Biochemist: How does a nanobody grip a surface where positively charged arginines sit beside polar histidines and an oily isoleucine? That is the problem posed by this site on a DUF5615 domain-containing protein from the PVC group.

The target sequence is MKKVLIDECLPRRLIRDLHHYHVSTVPQRGWAGKKDSELLELASAEFDVFVTLDSNLAFQQNVSLLSLGIVVMHVKSSRYESLQPLIPSLVSTIENSVPGTVSDIG

The starting nanobody is QVQLQESGGGLVQAGGSLRLSCAASRSISGDYIMNWYRQPPGMQRELVATINDKGETAYADSVKGRFTISRDRARNTVYLQMNSLKPEDTGVYYCNAFIFDDPTDPVYEYWGQGTQVTVSS

In silico complex, binder last:
């Protein structure tokens, strides 16, 4: 069972769609508001996949050195309704995620 | 509000079986996920098994084939049948629920107090 971390900008309702995985959110871990580099270091120590809306992570961080796969969702808004059409792609992408890679959906 | 109460923990020898129960204080209608977590000594809490309102289940790789999550809607109870127990299954087992009423509504999360499971070699 992959361990999945959901970024704080994403709705908690995604937990329902990802019930096949061990899902945590950034606020649940007490990591809300941490800098991207610190967050990714903490996440890499405990999780297999990090799901976010922040498309700049690959440019800001050296992701190839992490044991963490990153999934970036491209949506017009962070509301759950905007994410729903992408849920099948999200699940497939999490399942096939590879450490040190960035995958884009949407 | 929902209150969750675990029972059925105890001391068991390796190879043995236990059944944990999680009783909810009221029926939960609509979308939900019920989970069993465990916290081994000195380690972080980890997801063991999950069941949703549609009866779909999932398991941690370490327990797949040995543990079974199930529910009794009439009794508002979720069970964890644990077979072929190993010393590494030792820990505090927690019942957890997420309740999802509507995509725009808050997600409600509830935890039980936990029940100790000790597997001796």

Structural biologist: The structures and effects I describe are computational predictions of the interface, not measurements. Numbering runs sequentially along each chain, without an antibody scheme. The target presents R12, R13, I15 and R16 on a helical stretch, M1, H19 and H20 in loops, and H22 on a strand. Substitutions are always in the nanobody, and each mutant is compared with the parent sequence, the best design up to that point.

Biochemist: In CDR3, E109 forms a salt bridge with target R12. Before I put E109S on the order sheet, is it predicted to hurt binding?

Structural biologist: Yes, predicted binding suffers, and no reliable pose emerges. Serine is short and uncharged, so it probably leaves R12 without its partner. E109 stays.

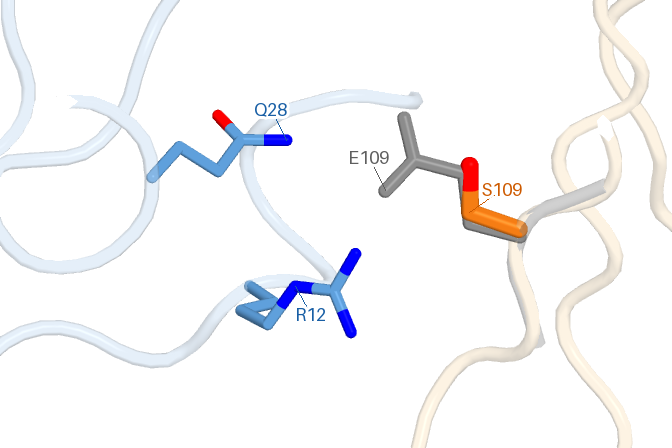
E109S overlaid on the parent's pose near target R12 and Q28, with the old side chain gray, the new one orange and target residues blue. Throughout, dashed lines are the polar contacts of just the one model drawn; some don't hold up in repeat predictions, and the text doesn't count them.

Biochemist: Also in CDR3, F100 rests against target R13 and R16, while D102 grazes R13. Is F100G with D102E likely to be harmful?

Structural biologist: Yes, likely harmful, with no dependable placement. Glycine removes a ring that can lie against arginine side chains, but I cannot separate that from lengthening the acid. Neither is kept.

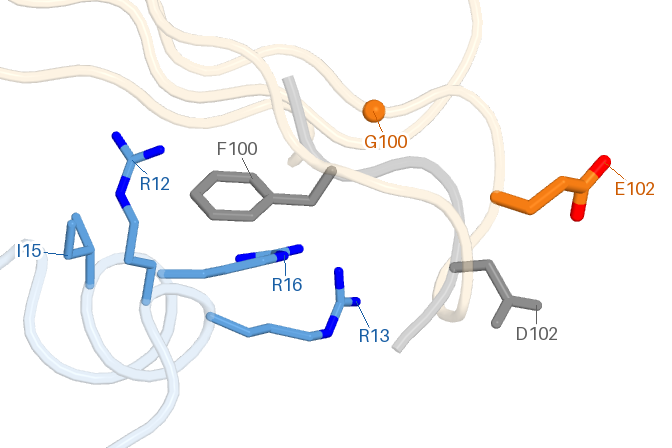
F100G and D102E overlaid on the parent's pose, with target R12, R13, I15 and R16.

Biochemist: F98 in CDR3 packs against target I15. Is predicted binding lower or higher after F98R?

Structural biologist: Lower, and the pose is uncertain. A positive charge plausibly suits neither hydrophobic I15 nor the nearby arginines. We retain the parent.

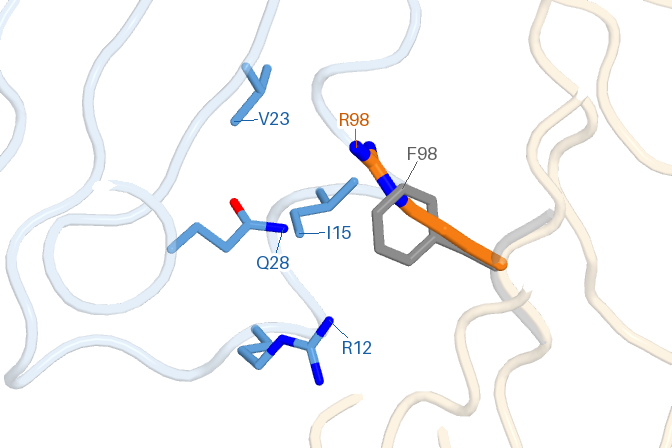
F98R overlaid on the parent's pose, with target R12, I15, V23 and Q28.

Biochemist: E56 in CDR2 just brushes target H19. Does the E56S mutant gain or lose predicted affinity?

Structural biologist: It gains. S56 hydrogen-bonds to target H20, suggesting that a short hydroxyl side chain fits these histidines better than a long acid. Elsewhere, the nanobody's K54 no longer sits close to the like charge of R16, which may help, though F100 loses contact with R13. This becomes the parent sequence.

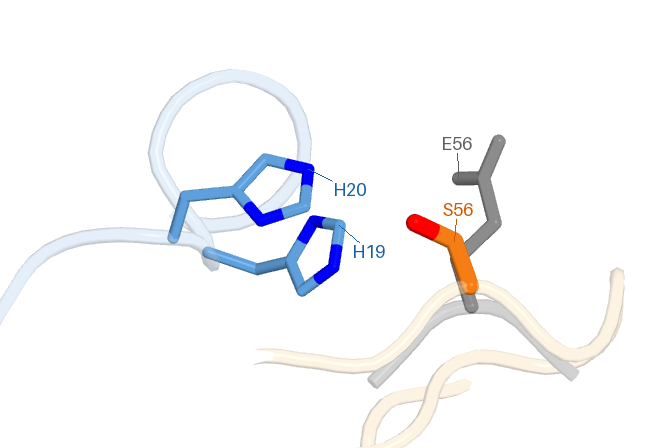
E56S with target H19 and H20.

Biochemist: Take that S56, bonded to H20, and F98, against I15. Would S56T with F98T be expected to hurt binding?

Structural biologist: Yes, severely, and no convincing pose remains. Threonine's methyl might crowd the histidines at 56, or its hydroxyl might suit I15 poorly at 98. The pair cannot tell us which, and both are dropped.

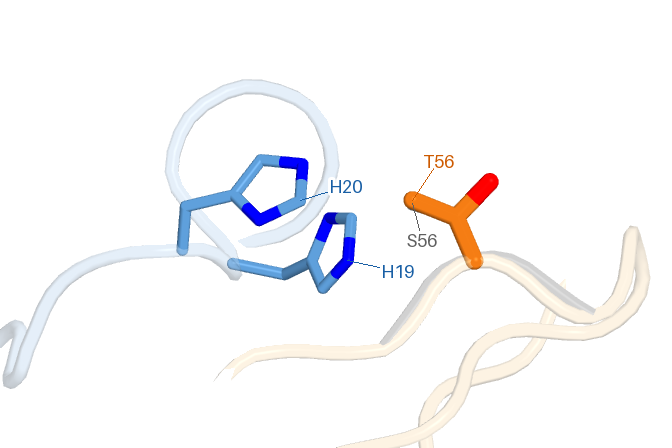
S56T overlaid on the parent's pose, with target H19 and H20.

Biochemist: I33 in CDR1 nestles among target I15, R16 and H19. Is I33Y likely to be harmful?

Structural biologist: Yes, likely very harmful. The nanobody cannot be placed with confidence, and I infer that the phenol ring is too bulky for this space. The parent stands.

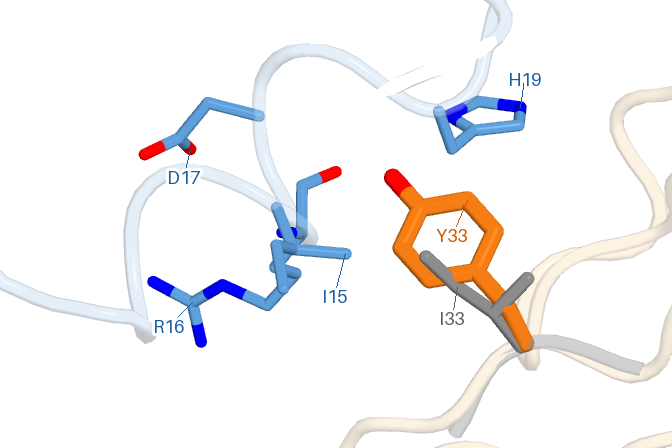
I33Y overlaid on the parent's pose, with target I15, R16, D17 and H19.

Biochemist: D105 in CDR3 has a backbone hydrogen bond with target R13. Is modelled binding lower or higher after D105Y?

Structural biologist: Much lower, without a trustworthy pose. A backbone bond alone does not explain that. Perhaps removing negative charge beside the arginines matters, or the ring disturbs the loop. D105 stays.

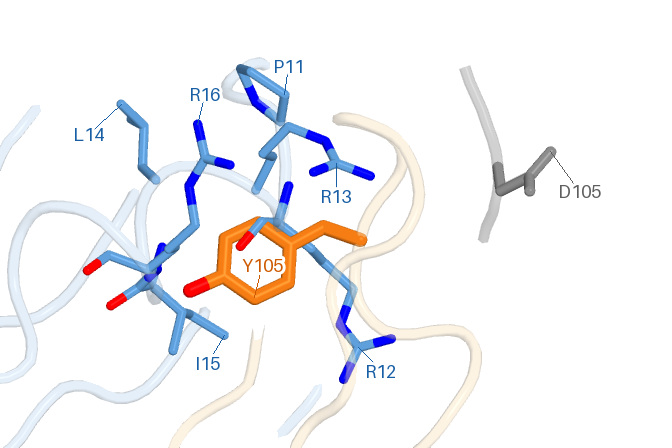
D105Y overlaid on the parent's pose, with target P11, R12, R13, L14, I15 and R16.

Biochemist: F100 now lies against target I15 and R16, and D102 has a backbone hydrogen bond with R13. Does F100N with D102G gain or lose predicted affinity?

Structural biologist: It loses heavily, and the binding mode is unresolved. An aromatic surface and an acid disappear together, so either could be responsible. We keep neither substitution.

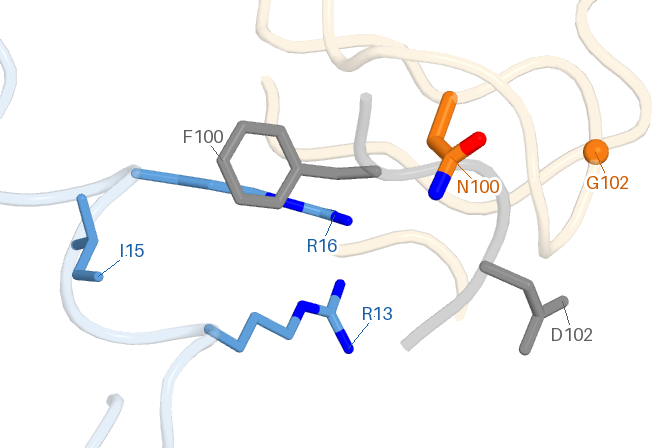
F100N and D102G with target R13, I15 and R16.

Biochemist: T50 and N52 in CDR2 both lean on target H19. Before I order T50S with N52R, do the predictions say binding suffers?

Structural biologist: Yes, greatly, with no reliable pose. Serine gives up a methyl, while arginine brings bulk and positive charge to an already basic site. Either might be the cause, and both are discarded.

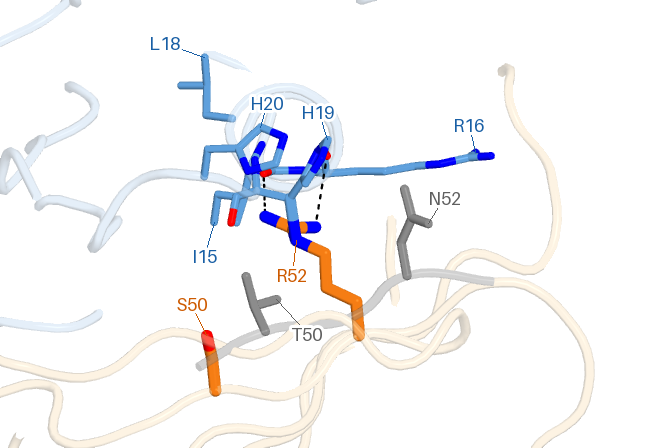
N52R and T50S with target I15, R16, L18, H19 and H20.

Biochemist: I33 still contacts target I15, R16 and H19, whereas P106 in CDR3 has no lasting target contact. Is I33L with P106E likely to be harmful?

Structural biologist: No, likely beneficial. L33 packs against I15 and H19, and E106 has no steady partner either. The nanobody's D102 trades its backbone bond for salt bridges with R13 and R16, F100 regains R13, and N52 leaves H19. Replacing proline may let CDR3 resettle, or leucine may shift the fit; neither gets sole credit. Both enter the parent sequence.

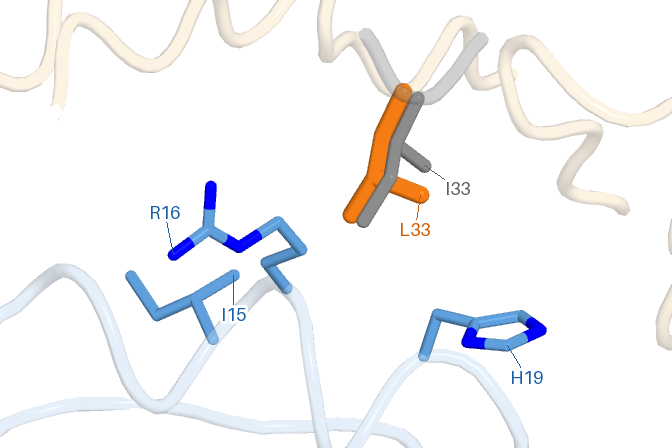
I33L with target I15, R16 and H19.

Biochemist: With D102 bridging those target arginines, is predicted binding lower or higher after D102T?

Structural biologist: Lower. T102 only skims R13, and although the nanobody's T50 picks up H19, its V107 loses R13. The missing salt bridges are the likeliest explanation, so D102 stays.

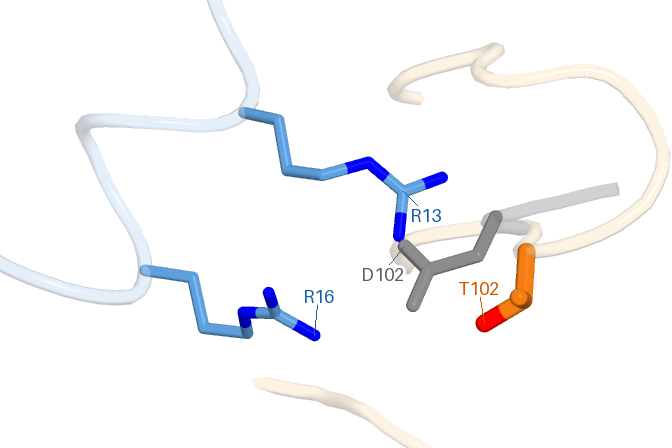
D102T with target R13 and R16.

Biochemist: F98 still packs against target I15. Tell me whether F98L gains or loses modelled affinity.

Structural biologist: It gains, so this is the new parent sequence. L98 makes only glancing contact with R12 and I15. The nanobody's D105 now packs against R13, while L33 loses I15. Those contacts do not clearly explain the gain; a smaller, still nonpolar side chain may let CDR3 sit more comfortably.

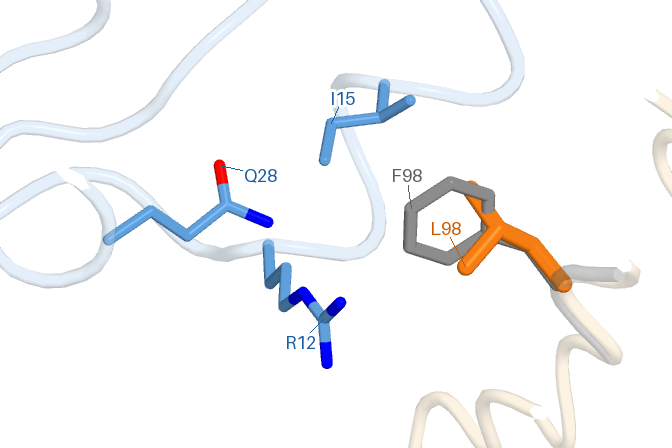
F98L with target R12, I15 and Q28.

Biochemist: In this parent, S56 hydrogen-bonds to target H19 and packs against it. Would you expect S56L to hurt binding?

Structural biologist: Yes, predicted binding suffers. L56 hardly reaches H19, and its side chain cannot hydrogen-bond. As with the original glutamate, extra length seems to buy little here. Serine stays.

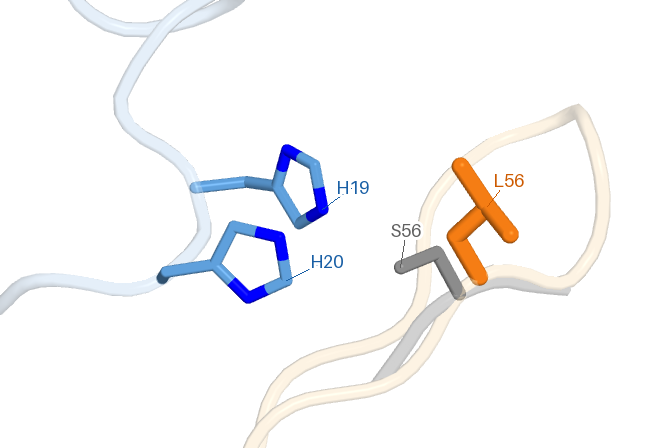
S56L with target H19 and H20.

Biochemist: Y59 in CDR2 lightly touches target M1. Is Y59I likely to be harmful?

Structural biologist: No, likely neutral. I59 touches M1 just as lightly, suggesting that the ring contributes little at this edge. The parent is unchanged.

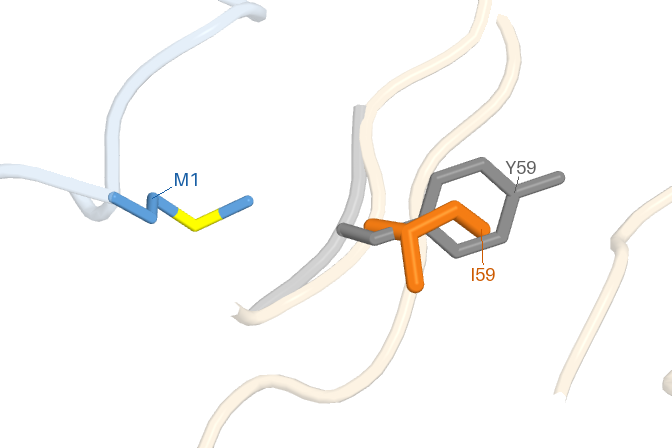
Y59I with target M1.

Biochemist: D105 now packs against target R13 and forms a salt bridge with it, while V107 rests on R12 and R13. Is computed binding lower or higher after D105Y with V107L?

Structural biologist: Far lower, with no credible pose. D105Y alone was very damaging in an earlier parent and here removes a salt bridge, so it is the main suspect. V107L's effect remains unknown, and neither is kept.

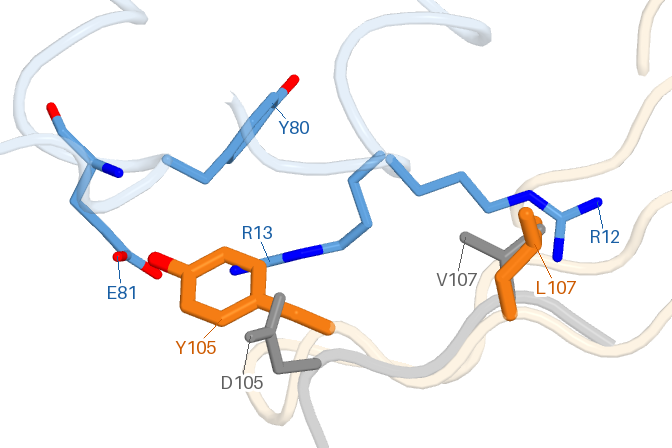
V107L and D105Y overlaid on the parent's pose, with target R12, R13, Y80 and E81.

Biochemist: F100 lies against target R13 and R16. Does F100S gain or lose predicted affinity?

Structural biologist: It loses a great deal, and the placement becomes uncertain. This isolates position 100, where the earlier substitutions came in pairs. Glycine, asparagine and serine all lack the broad nonpolar face that probably supports the arginines. F100 stays.

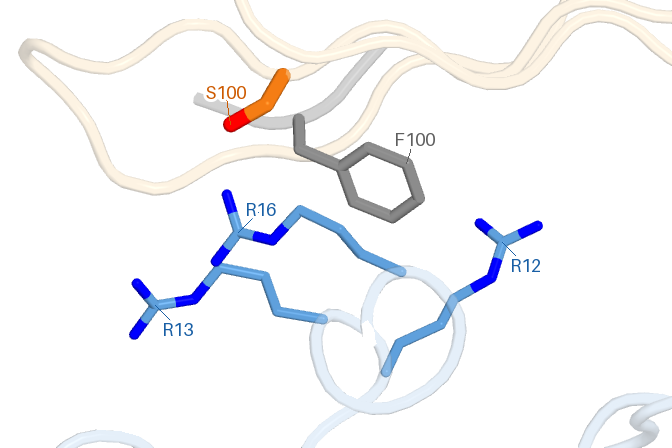
F100S overlaid on the parent's pose, with target R12, R13 and R16.

Biochemist: D102 keeps its salt bridges with target R13 and R16. Before D102F goes on the order sheet, is it predicted to hurt?

Structural biologist: Yes, badly. F102 packs against R13 and has a backbone hydrogen bond with it, and the nanobody's L33 regains I15, but the salt bridges are gone and D105 stops packing against R13. As with threonine, nothing seems to compensate for the charge. The parent stands.

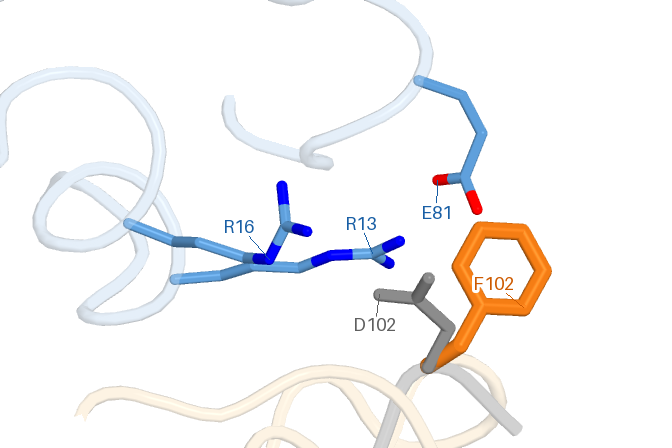
D102F with target R13, R16 and E81.

Biochemist: S56 bonds to target H19, and D102 to R13 and R16. Is S56L with D102E likely to be harmful?

Structural biologist: Yes, likely very harmful, and no dependable pose emerges. S56L alone cost less, which hints that glutamate adds a penalty despite keeping the charge, perhaps through its extra length. D102E never appears alone, so that is tentative. Both are dropped.

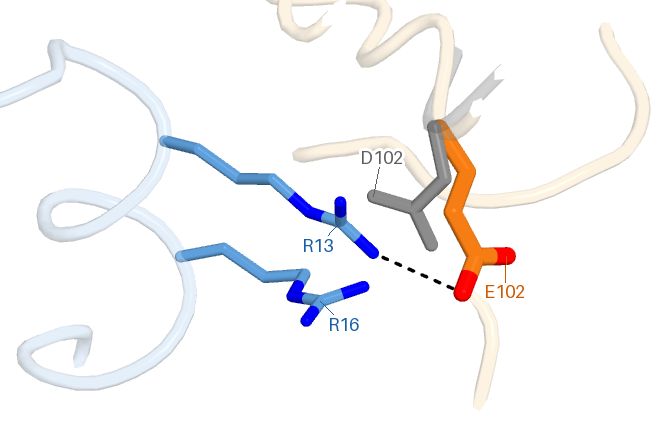
D102E with target R13 and R16.

Biochemist: Which design comes out best overall?

Structural biologist: The one carrying I33L, E56S, F98L and P106E. It is predicted to bind far better than the start, although its modelled interface is only moderately certain.

Its sequence is QVQLQESGGGLVQAGGSLRLSCAASRSISGDYLMNWYRQPPGMQRELVATINDKGSTAYADSVKGRFTISRDRARNTVYLQMNSLKPEDTGVYYCNALIFDDPTDEVYEYWGQGTQVTVSS

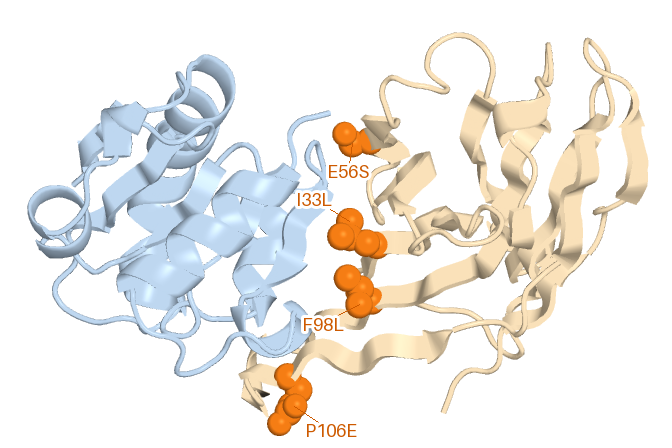
The whole final complex, with the target pale blue, the nanobody pale orange and side chains that differ from the start as orange spheres.

Biochemist: So what does this target want from a binder?

Structural biologist: The predictions favor meeting its arginines with both acids and nonpolar surfaces. Nanobody E109 pairs with target R12, D105 with R13, and D102 with R13 and R16, while F100 and V107 pack against that cluster. At target H19, they favor a small hydrogen-bonding serine at 56 and an aliphatic side chain at 33. Leucine is preferred to phenylalanine at 98, and 59 accepts isoleucine or tyrosine.

Other contacts go untested by substitution: nanobody D31 pairs with target R16, A58 rests on H20, framework L47 packs against M1 and H22, and D61 bonds to the backbone of M1.

The predictions argue against neutralizing the acids at 102, 105 or 109, shrinking F100, or placing tyrosine at 33, leucine at 56 or arginine at 98.